# Nanobody variants against a Collinsella nucleotide pyrophosphohydrolase

Target, nucleotide pyrophosphohydrolase from Collinsella (possibly a single domain): MTRVKLTSVRTFPHVAPNKPQALKVLEEASETVEACKKWLLADGFQKCNAEQVPADWADAEFNDLMDEIADTIQASCNLAAALGVEDLTPYLARCEERNRHRGRYDE

Starting nanobody, numbered sequentially like the target: QVQLQESGGGLVQAGGSLRLSCVASGRIDDDYLMVWFRQAPGKERKFVAAIRDDITKYAESVKGRFTISRDNAKNTVHLQMNSLKPEDTAVYYCHSYHTLTGRHYWGKGTQVTVSS

Computed backbone of the complex, before any changes:
Amino acid sequence: MTRVKLTSVRTFPHVAPNKPQALKVLEEASETVEACKKWLLADGFQKCNAEQVPADWADAEFNDLMDEIADTIQASCNLAAALGVEDLTPYLARCEERNRHRGRYDE
Amino acid sequence: QVQLQESGGGLVQAGGSLRLSCVASGRIDDDYLMVWFRQAPGKERKFVAAIRDDITKYAESVKGRFTISRDNAKNTVHLQMNSLKPEDTAVYYCHSYHTLTGRHYWGKGTQVTVSS
């Protein structure tokens, strides 16, 4: 079982509890999907052509994907901050419990 | 098994255009990386263009002149080749890589000859 380490996220000083703030989450998630598609092509190409391209061929796309994942987390935390929430720990714990109950961690 | 068949090659004068097609015998979904390679006589096979999902990538030597596209309903990948140069003369191969199984599939190739 793998965990992704997450630390605290500094939020933007000018956030508001409104529709545009929530739409930023959708925007960043959409950009994450596009970055993932670009990484999938680059990674597949590198694996398919390892003798003709260097091992780091897909590194730029991988880093862009990680950046978009981070932006999605940032946007989500900005929305939480706009709603006056400074600690997502109890909500993440509830999410994990719901997923455990649903069998999502079963092997 | 996936079988690949290329078509659309031929003889064309410099500055002309050709459209290559690669038809797959089985469904080619988003888990397939589809690649055009080319090989000139006595040279190594070289990457030309790749497509997966709606993302494309091109060799520098063909950017702006060649366009790769796919028609998933017809299990077909196309290579539109414009502004052809004698340096583009080669056998063009369609290649399929299934990212989940690691399996590779190759067509037999189609000859493209660009005369000056």
């Amino acid at each position: 079982m793998t965990r992704v380490k997450l630390t605290s996220v500094r939020t933007f000083p000018h956030v508001a509890p409104n529709k545009p703030q929530a739409l930023k989450v959708l925007e960043e998630a959409s950009e994450t999907v596009e970055a993932c598609k670009k990484w999938l092509l680059a990674d597949g190409f590198q694996k398919c052509n390892a003798e003709q391209v260097p091992a780091d061929w897909a590194d730029a796309e991988f880093n862009d994907l990680m950046d978009e994942i981070a932006d999605t987390i940032q946007a989500s935390c900005n929305l939480a901050a706009a709603l006056g929430v400074e600690d997502l720990t109890p909500y993440l714990a509830r999410c994990e419990e719901r997923n455990r109950h649903r069998g999502r961690y079963d092997e | 098994q996936v079988q690949l068949q290329e078509s659309g090659g031929g003889l064309v004068q410099a500055g002309g255009s050709l459209r290559l097609s690669c038809v797959a015998s089985g469904r080619i979904d988003d888990d397939y990386l589809m690649v055009w390679f080319r090989q000139a006589p006595g040279k190594e096979r070289k990457f030309v263009a790749a497509i997966r999902d709606d993302i494309t990538k091109y060799a520098e030597s063909v950017k702006g002149r060649f366009t790769i596209s796919r028609d998933n309903a017809k299990n077909t990948v196309h290579l539109q080749m414009n502004s052809l140069k004698p340096e583009d003369t080669a056998v063009y191969y369609c290649h399929s890589y299934h990212t989940l199984t690691g399996r590779h599939y190759w067509g037999k190739g189609t000859q493209v000859t660009v005369s000056s």

All structures and outcomes here are computed predictions, not experimental measurements.

## 1. Lys57Arg

Lys57, in the nanobody's CDR2, packs against the target's Leu41 and Trp57 and forms a salt bridge with its Glu61. Replacing it with arginine is predicted to stabilize the complex, and this variant becomes the parent sequence. Arg57 keeps those contacts and adds a hydrogen bond to the backbone of target Trp57. Its guanidinium group has several hydrogen-bond donors, which probably lets it serve both partners at once.

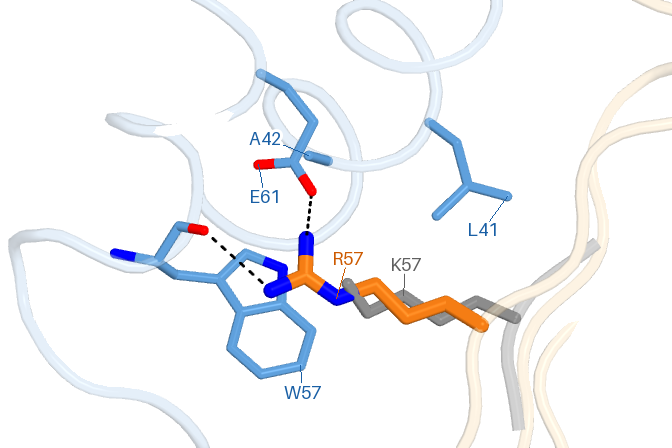
Lys57Arg near target Leu41, Trp57 and Glu61, with the old side chain in gray, the new one in orange and target residues in blue. Dashes in these pictures mark polar contacts in a single prediction; some don't hold up in repeat predictions, and the text doesn't count them.

## 2. Ile55Tyr

CDR2 residue Ile55 rests on Lys37, Lys38 and Leu41, a helical patch of the target. Tyrosine here is expected to hurt badly, so the parent sequence stands. No reliable binding arrangement emerges, perhaps because a long aromatic side chain cannot fit so close to the helix.

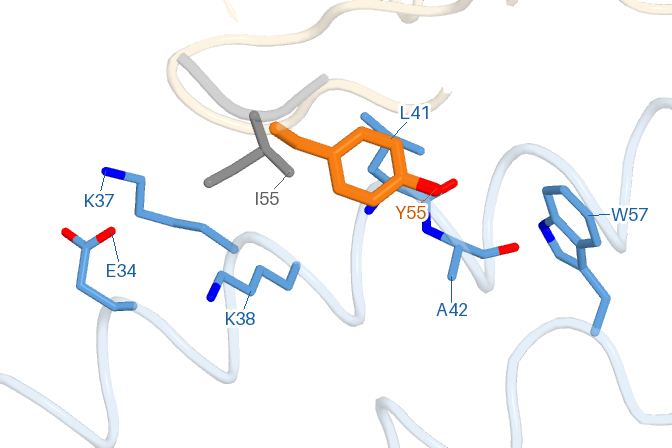
Ile55Tyr beside target Lys37, Lys38 and Leu41.

## 3. Val35Thr, Ala50Leu and Ile55Val

Val35 in CDR1 packs against target Phe45. In CDR2, Ala50 only grazes target Leu41 and Phe45, while Ile55 lies on target Lys37, Lys38 and Leu41. Together the three mutations are expected to help, and all enter the parent sequence.

Leu50 now packs against both Leu41 and Phe45, Val55 keeps the isoleucine's partners, and Thr35 makes only faint contact with Phe45. Better filling of the hydrophobic surface by leucine is a plausible explanation, but no mutation is tested alone, so the credit stays with the set.

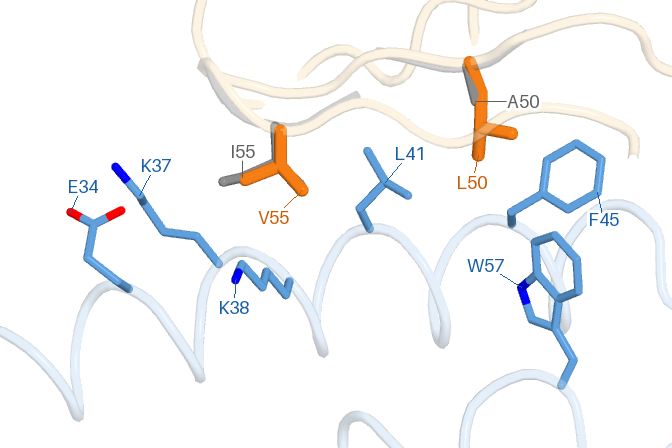
Ala50Leu and Ile55Val with target Lys37, Lys38, Leu41 and Phe45.

## 4. Arg52Gln, Asp54Glu and Tyr97Leu

In CDR2, Arg52 touches target Leu41, and Asp54 forms a salt bridge with target Lys37 close to the like-charged Glu34. Tyr97 in CDR3 packs on target Cys48. This combination is predicted to destabilize the complex severely and is dropped. The variant has no dependable placement on the target, and the damage cannot be assigned to any one mutation.

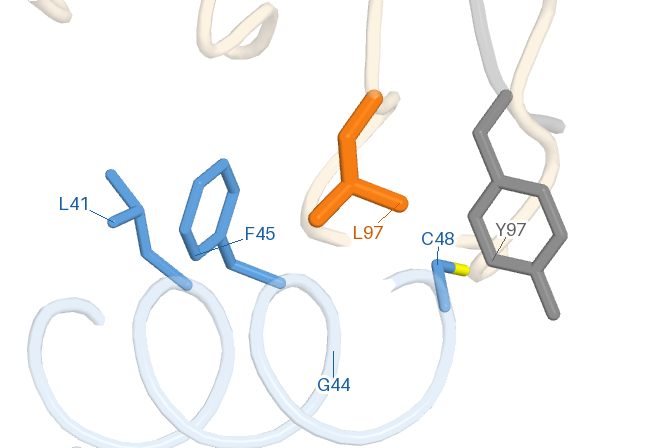
Tyr97Leu near target Gly44, Phe45 and Cys48.

## 5. Asp54Arg

This mutation reverses the charge of the nanobody's Asp54, which pairs with target Lys37 but also sits near target Glu34. It is expected to hurt greatly, and aspartate stays. The model finds no convincing complex. Although arginine could in principle pair with Glu34, losing the salt bridge and bringing a bulky positive group up to Lys37 probably costs more.

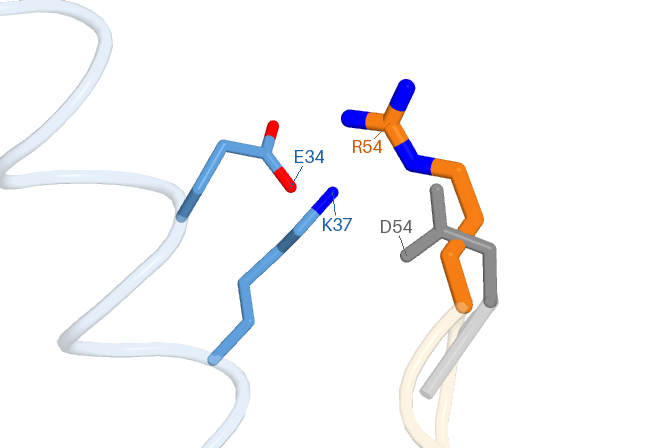
Asp54Arg with target Glu34 and Lys37.

## 6. Tyr97Asp

The CDR3 residue Tyr97, which lies against target Cys48, now changes on its own. Strong destabilization of the complex is predicted, so tyrosine is retained. The binding geometry becomes uncertain. A short, charged aspartate is likely a poor substitute for a broad ring covering an uncharged part of the target.

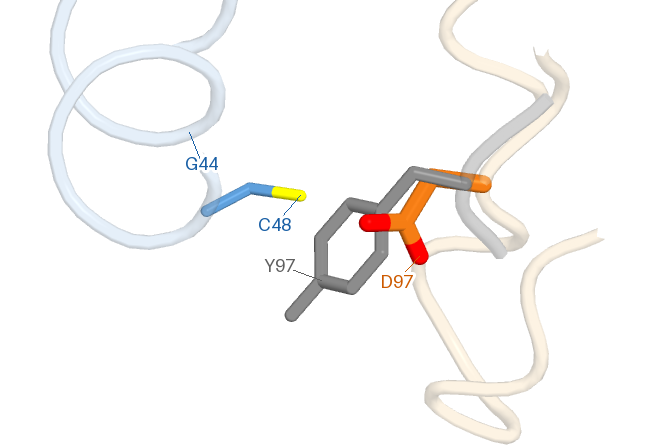
Tyr97Asp near target Gly44 and Cys48.

## 7. Arg57Lys

The nanobody's Arg57 packs on target Leu41 and Trp57, hydrogen-bonds to the Trp57 backbone and pairs with Glu61. Restoring the original lysine is expected to hurt substantially, and the parent sequence is unchanged.

No trustworthy complex results, even though the charge is preserved. Loss of the backbone hydrogen bond may contribute. However, lysine gave a defined interface in the starting design, so the size of the drop may depend on the mutations since made at 35, 50 and 55.

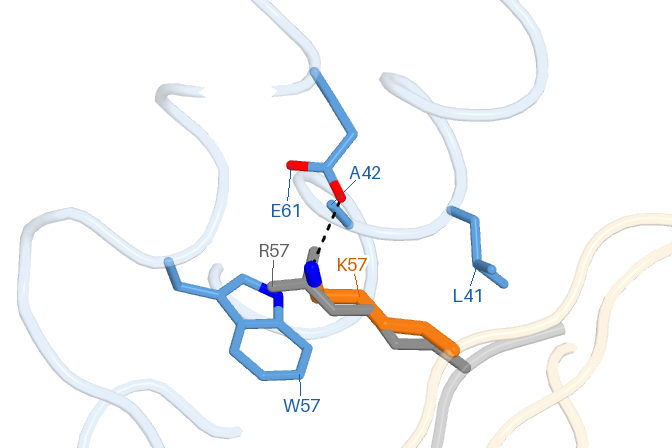
Arg57Lys alongside target Leu41, Trp57 and Glu61.

## 8. Arg57Tyr

Tyrosine is next in place of Arg57, which bridges the target's Leu41, Trp57 and Glu61. The variant is predicted to destabilize the complex sharply and is set aside. Its position on the target is unresolved. A ring could offer packing, but presumably cannot replace arginine's combination of charge and hydrogen-bond donors.

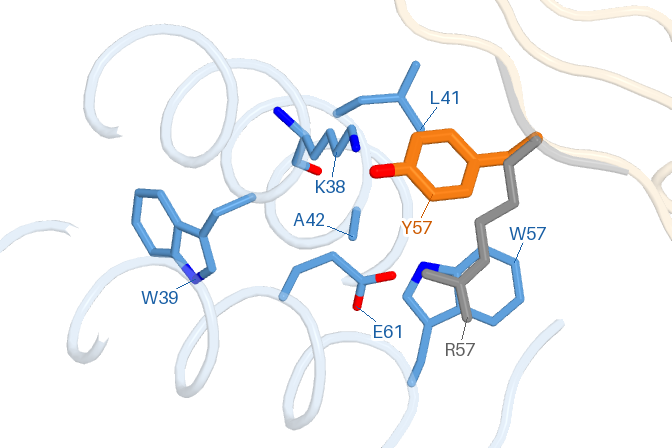
Arg57Tyr among target Leu41, Ala42, Trp57 and Glu61.

## 9. Arg57Ala

Alanine cuts the same nanobody side chain, with its contacts to target Leu41, Trp57 and Glu61, back to a methyl group. This is expected to hurt severely, so Arg57 remains. The nanobody is no longer placed with confidence. Since alanine is unlikely to clash, the result suggests that arginine's interactions themselves are needed.

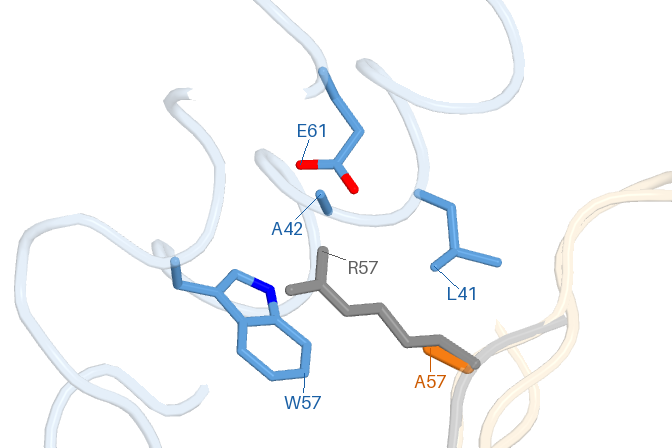
Arg57Ala with target Leu41, Trp57 and Glu61.

## 10. Thr35Trp, Val55Ile and Arg57Phe

On the nanobody, Thr35 brushes target Phe45, Val55 rests on target Lys37, Lys38 and Leu41, and Arg57 engages target Leu41, Trp57 and Glu61. The prediction is a large destabilization of the complex, and none of the mutations is kept. No clear binding mode is found. Losing Arg57 could suffice, given the single substitutions there, though the bulky tryptophan may also interfere.

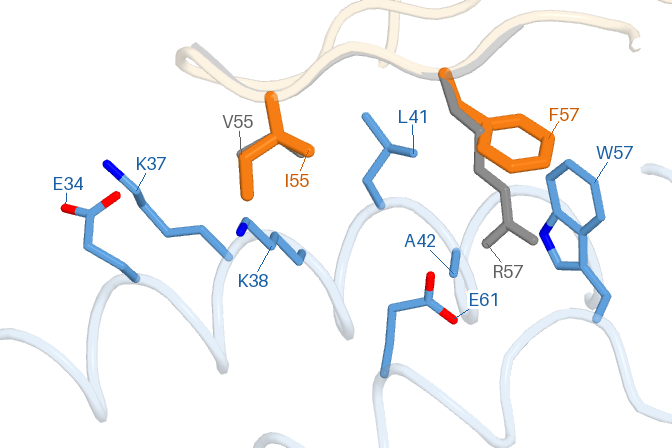
Val55Ile and Arg57Phe near target Lys37, Lys38, Leu41, Trp57 and Glu61.

## 11. Leu33Glu, Asp54Phe and Val55Ile

Leu33 in CDR1 packs against target Leu41 and Phe45. In CDR2, Asp54 pairs with target Lys37, and Val55 touches target Lys37, Lys38 and Leu41. The set is expected to hurt considerably and is discarded. It yields no credible complex. Putting a charge on the hydrophobic patch and removing a salt bridge are both plausible causes, whereas Ile55 was accommodated in the starting design.

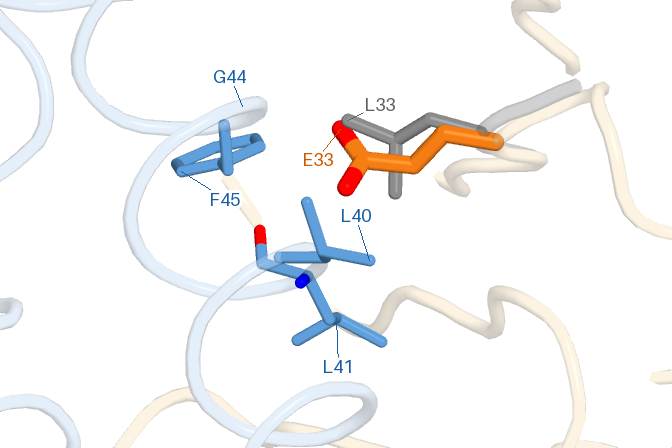
Leu33Glu next to target Leu41, Gly44 and Phe45.

## 12. Ile51Lys

Ile51 in CDR2 has only marginal contact with target Leu41. Lysine here is predicted to destabilize the complex greatly, and isoleucine stays. The docking becomes unreliable, which so slight a contact does not explain. This position often faces a nanobody's core, so a charge might disturb the shape of CDR2.

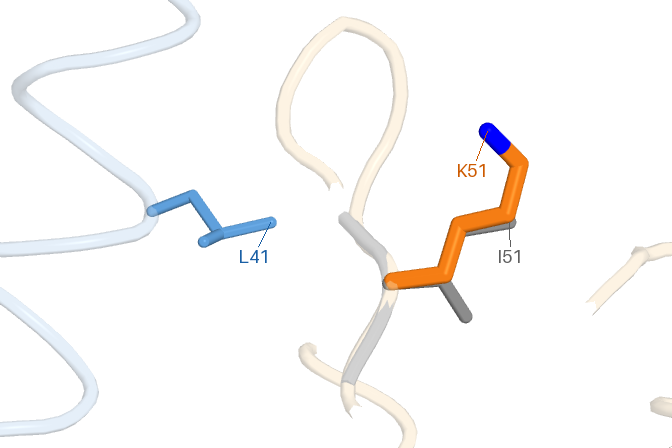
Ile51Lys with target Leu41.

## 13. Asp53Tyr

Asp53 in CDR2 both packs against target Lys37 and forms a salt bridge with it. The change to tyrosine is expected to help, and it joins the parent sequence.

Tyr53 packs on Lys37 and extends to target Leu40. The salt bridge is gone, as is the packing of nanobody Arg52 on target Leu41. Covering leucine and the hydrocarbon stem of lysine with a ring apparently outweighs those losses, perhaps because neighboring Asp54 still pairs with the lysine's charge.

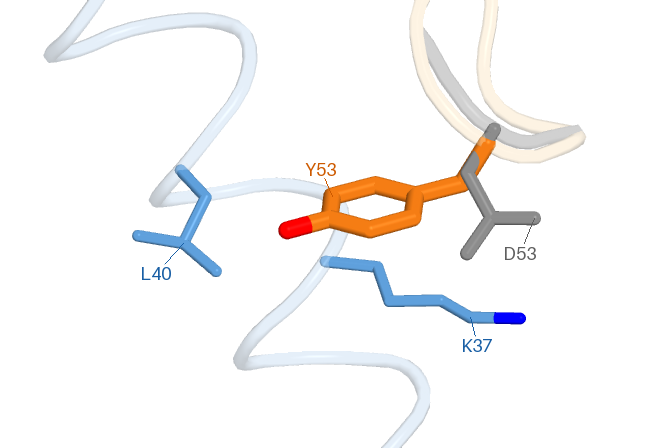
Asp53Tyr beside target Lys37 and Leu40.

## 14. Tyr53Lys

Lysine replaces the nanobody's Tyr53, which spans target Lys37 and Leu40. Marked destabilization of the complex is predicted, so Tyr53 is kept. The model cannot settle on an interface, probably because the ring's packing is lost and a positive charge now faces Lys37.

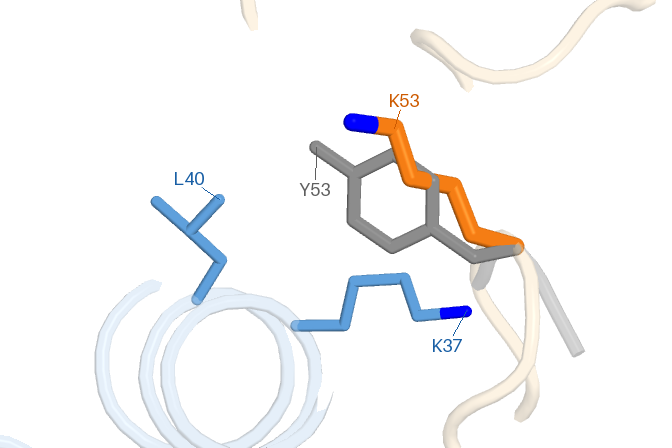
Tyr53Lys beside target Lys37 and Leu40.

## 15. His98Asn

His98 in CDR3 makes no consistent contact with the target. Asparagine is expected neither to help nor to hurt, and the parent sequence keeps histidine. Asn98 also lacks a steady partner, which likely explains the indifference.

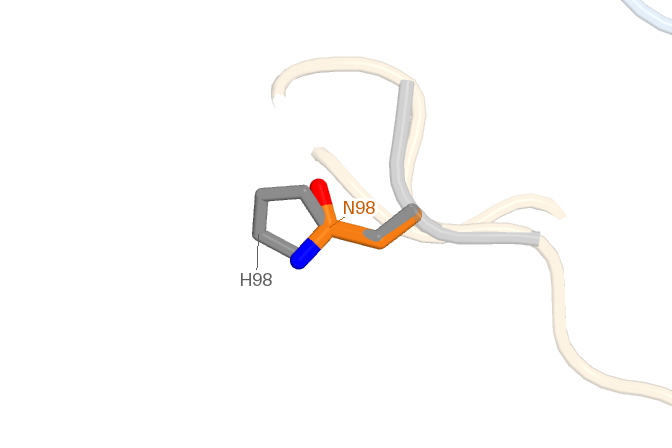
His98Asn, with no target residue close enough to draw.

## 16. Thr99Ser

The next CDR3 residue, Thr99, likewise has no lasting target contact. With serine, the predicted stability of the complex is essentially unchanged, and the mutation is not adopted.

Ser99 stays off the interface. Elsewhere, nanobody Arg52 gains packing on target Leu40 and Leu41 and a hydrogen bond to the Leu40 backbone, while nanobody Leu33 loses its packing on Leu41. These shifts may offset each other or simply reflect variation between models.

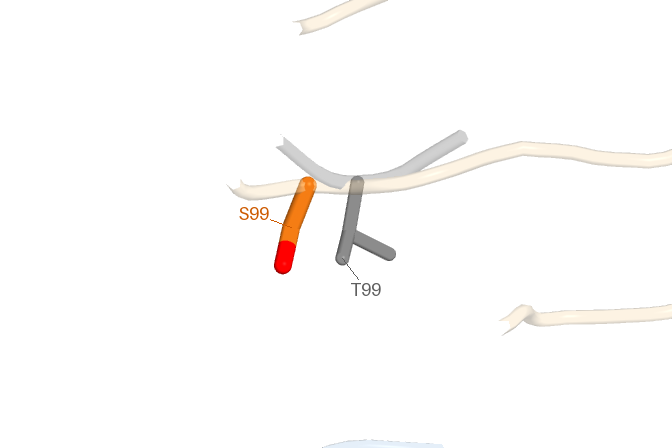
Thr99Ser, with no target residue near enough to show.

## 17. Arg52Phe

In the parent sequence, Arg52 of CDR2 only skims target Leu40 and Leu41. Phenylalanine is expected to hurt a great deal and is not carried forward. No well-defined complex emerges, a loss that the faint contacts do not account for. Arginine's flexibility, or the hydrogen bond it makes to the Leu40 backbone in some models, may matter.

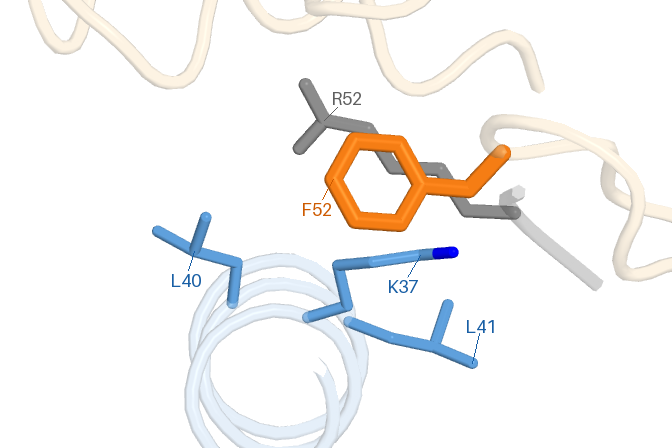
Arg52Phe near target Lys37, Leu40 and Leu41.

## 18. Arg52Ala, Tyr53Asp and His104Lys

In CDR2, Arg52 lightly touches target Leu40 and Leu41, and Tyr53 packs on target Lys37 and Leu40. His104 in CDR3 rests against target Cys48. These mutations are predicted to destabilize the complex heavily, leaving the parent sequence in place. The binding arrangement is again uncertain. Returning to Asp53 presumably gives up the earlier gain, but the contributions of the three cannot be separated.

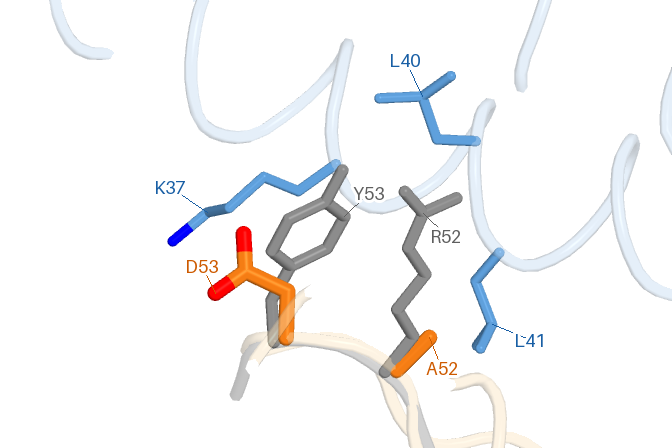
Arg52Ala and Tyr53Asp with target Lys37, Leu40 and Leu41.

## The final design

The best design is variant 13, which carries Val35Thr, Ala50Leu, Asp53Tyr, Ile55Val and Lys57Arg. It is predicted to form a much more stable complex than the starting nanobody, although the modelled interface is only moderately certain.

Final sequence: QVQLQESGGGLVQAGGSLRLSCVASGRIDDDYLMTWFRQAPGKERKFVALIRYDVTRYAESVKGRFTISRDNAKNTVHLQMNSLKPEDTAVYYCHSYHTLTGRHYWGKGTQVTVSS

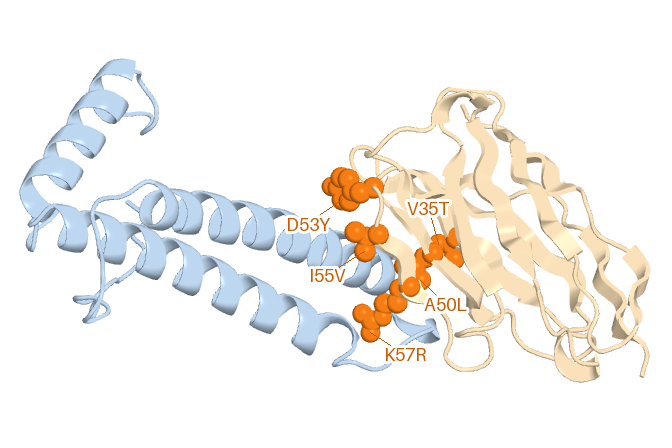
The whole final complex, with the target in pale blue, the nanobody in pale orange and the side chains that differ from the start as orange spheres.

## What this target wants from a binder

The predictions favor nonpolar cover over the target's helical Leu41 and Phe45, supplied here by the nanobody's Leu33 and Leu50. Framework residues extend the surface: nanobody Phe37 and Phe47 also pack on Phe45, and nanobody Arg45 and Phe47 make backbone hydrogen bonds with target Gln52. These framework positions are not varied. Target Cys48 is covered by two CDR3 rings, Tyr97 and His104.

CDR2 shows the clearest predicted preferences. Position 57 favors arginine, which reaches both Glu61 and the Trp57 backbone on the target, over lysine, tyrosine or alanine. Around target Lys37, the favored pattern is an aromatic ring at 53 that also reaches Leu40, aspartate at 54 for the salt bridge, and a compact branched side chain, valine or isoleucine, at 55.

The predictions argue against a positive charge at nanobody positions 53 or 54, tyrosine at 55 and aspartate at 97. They also favor leaving Ile51 and Arg52 alone despite their sparse contacts. Conservative changes at 98 and 99, which lack steady target contact, are expected to make little difference.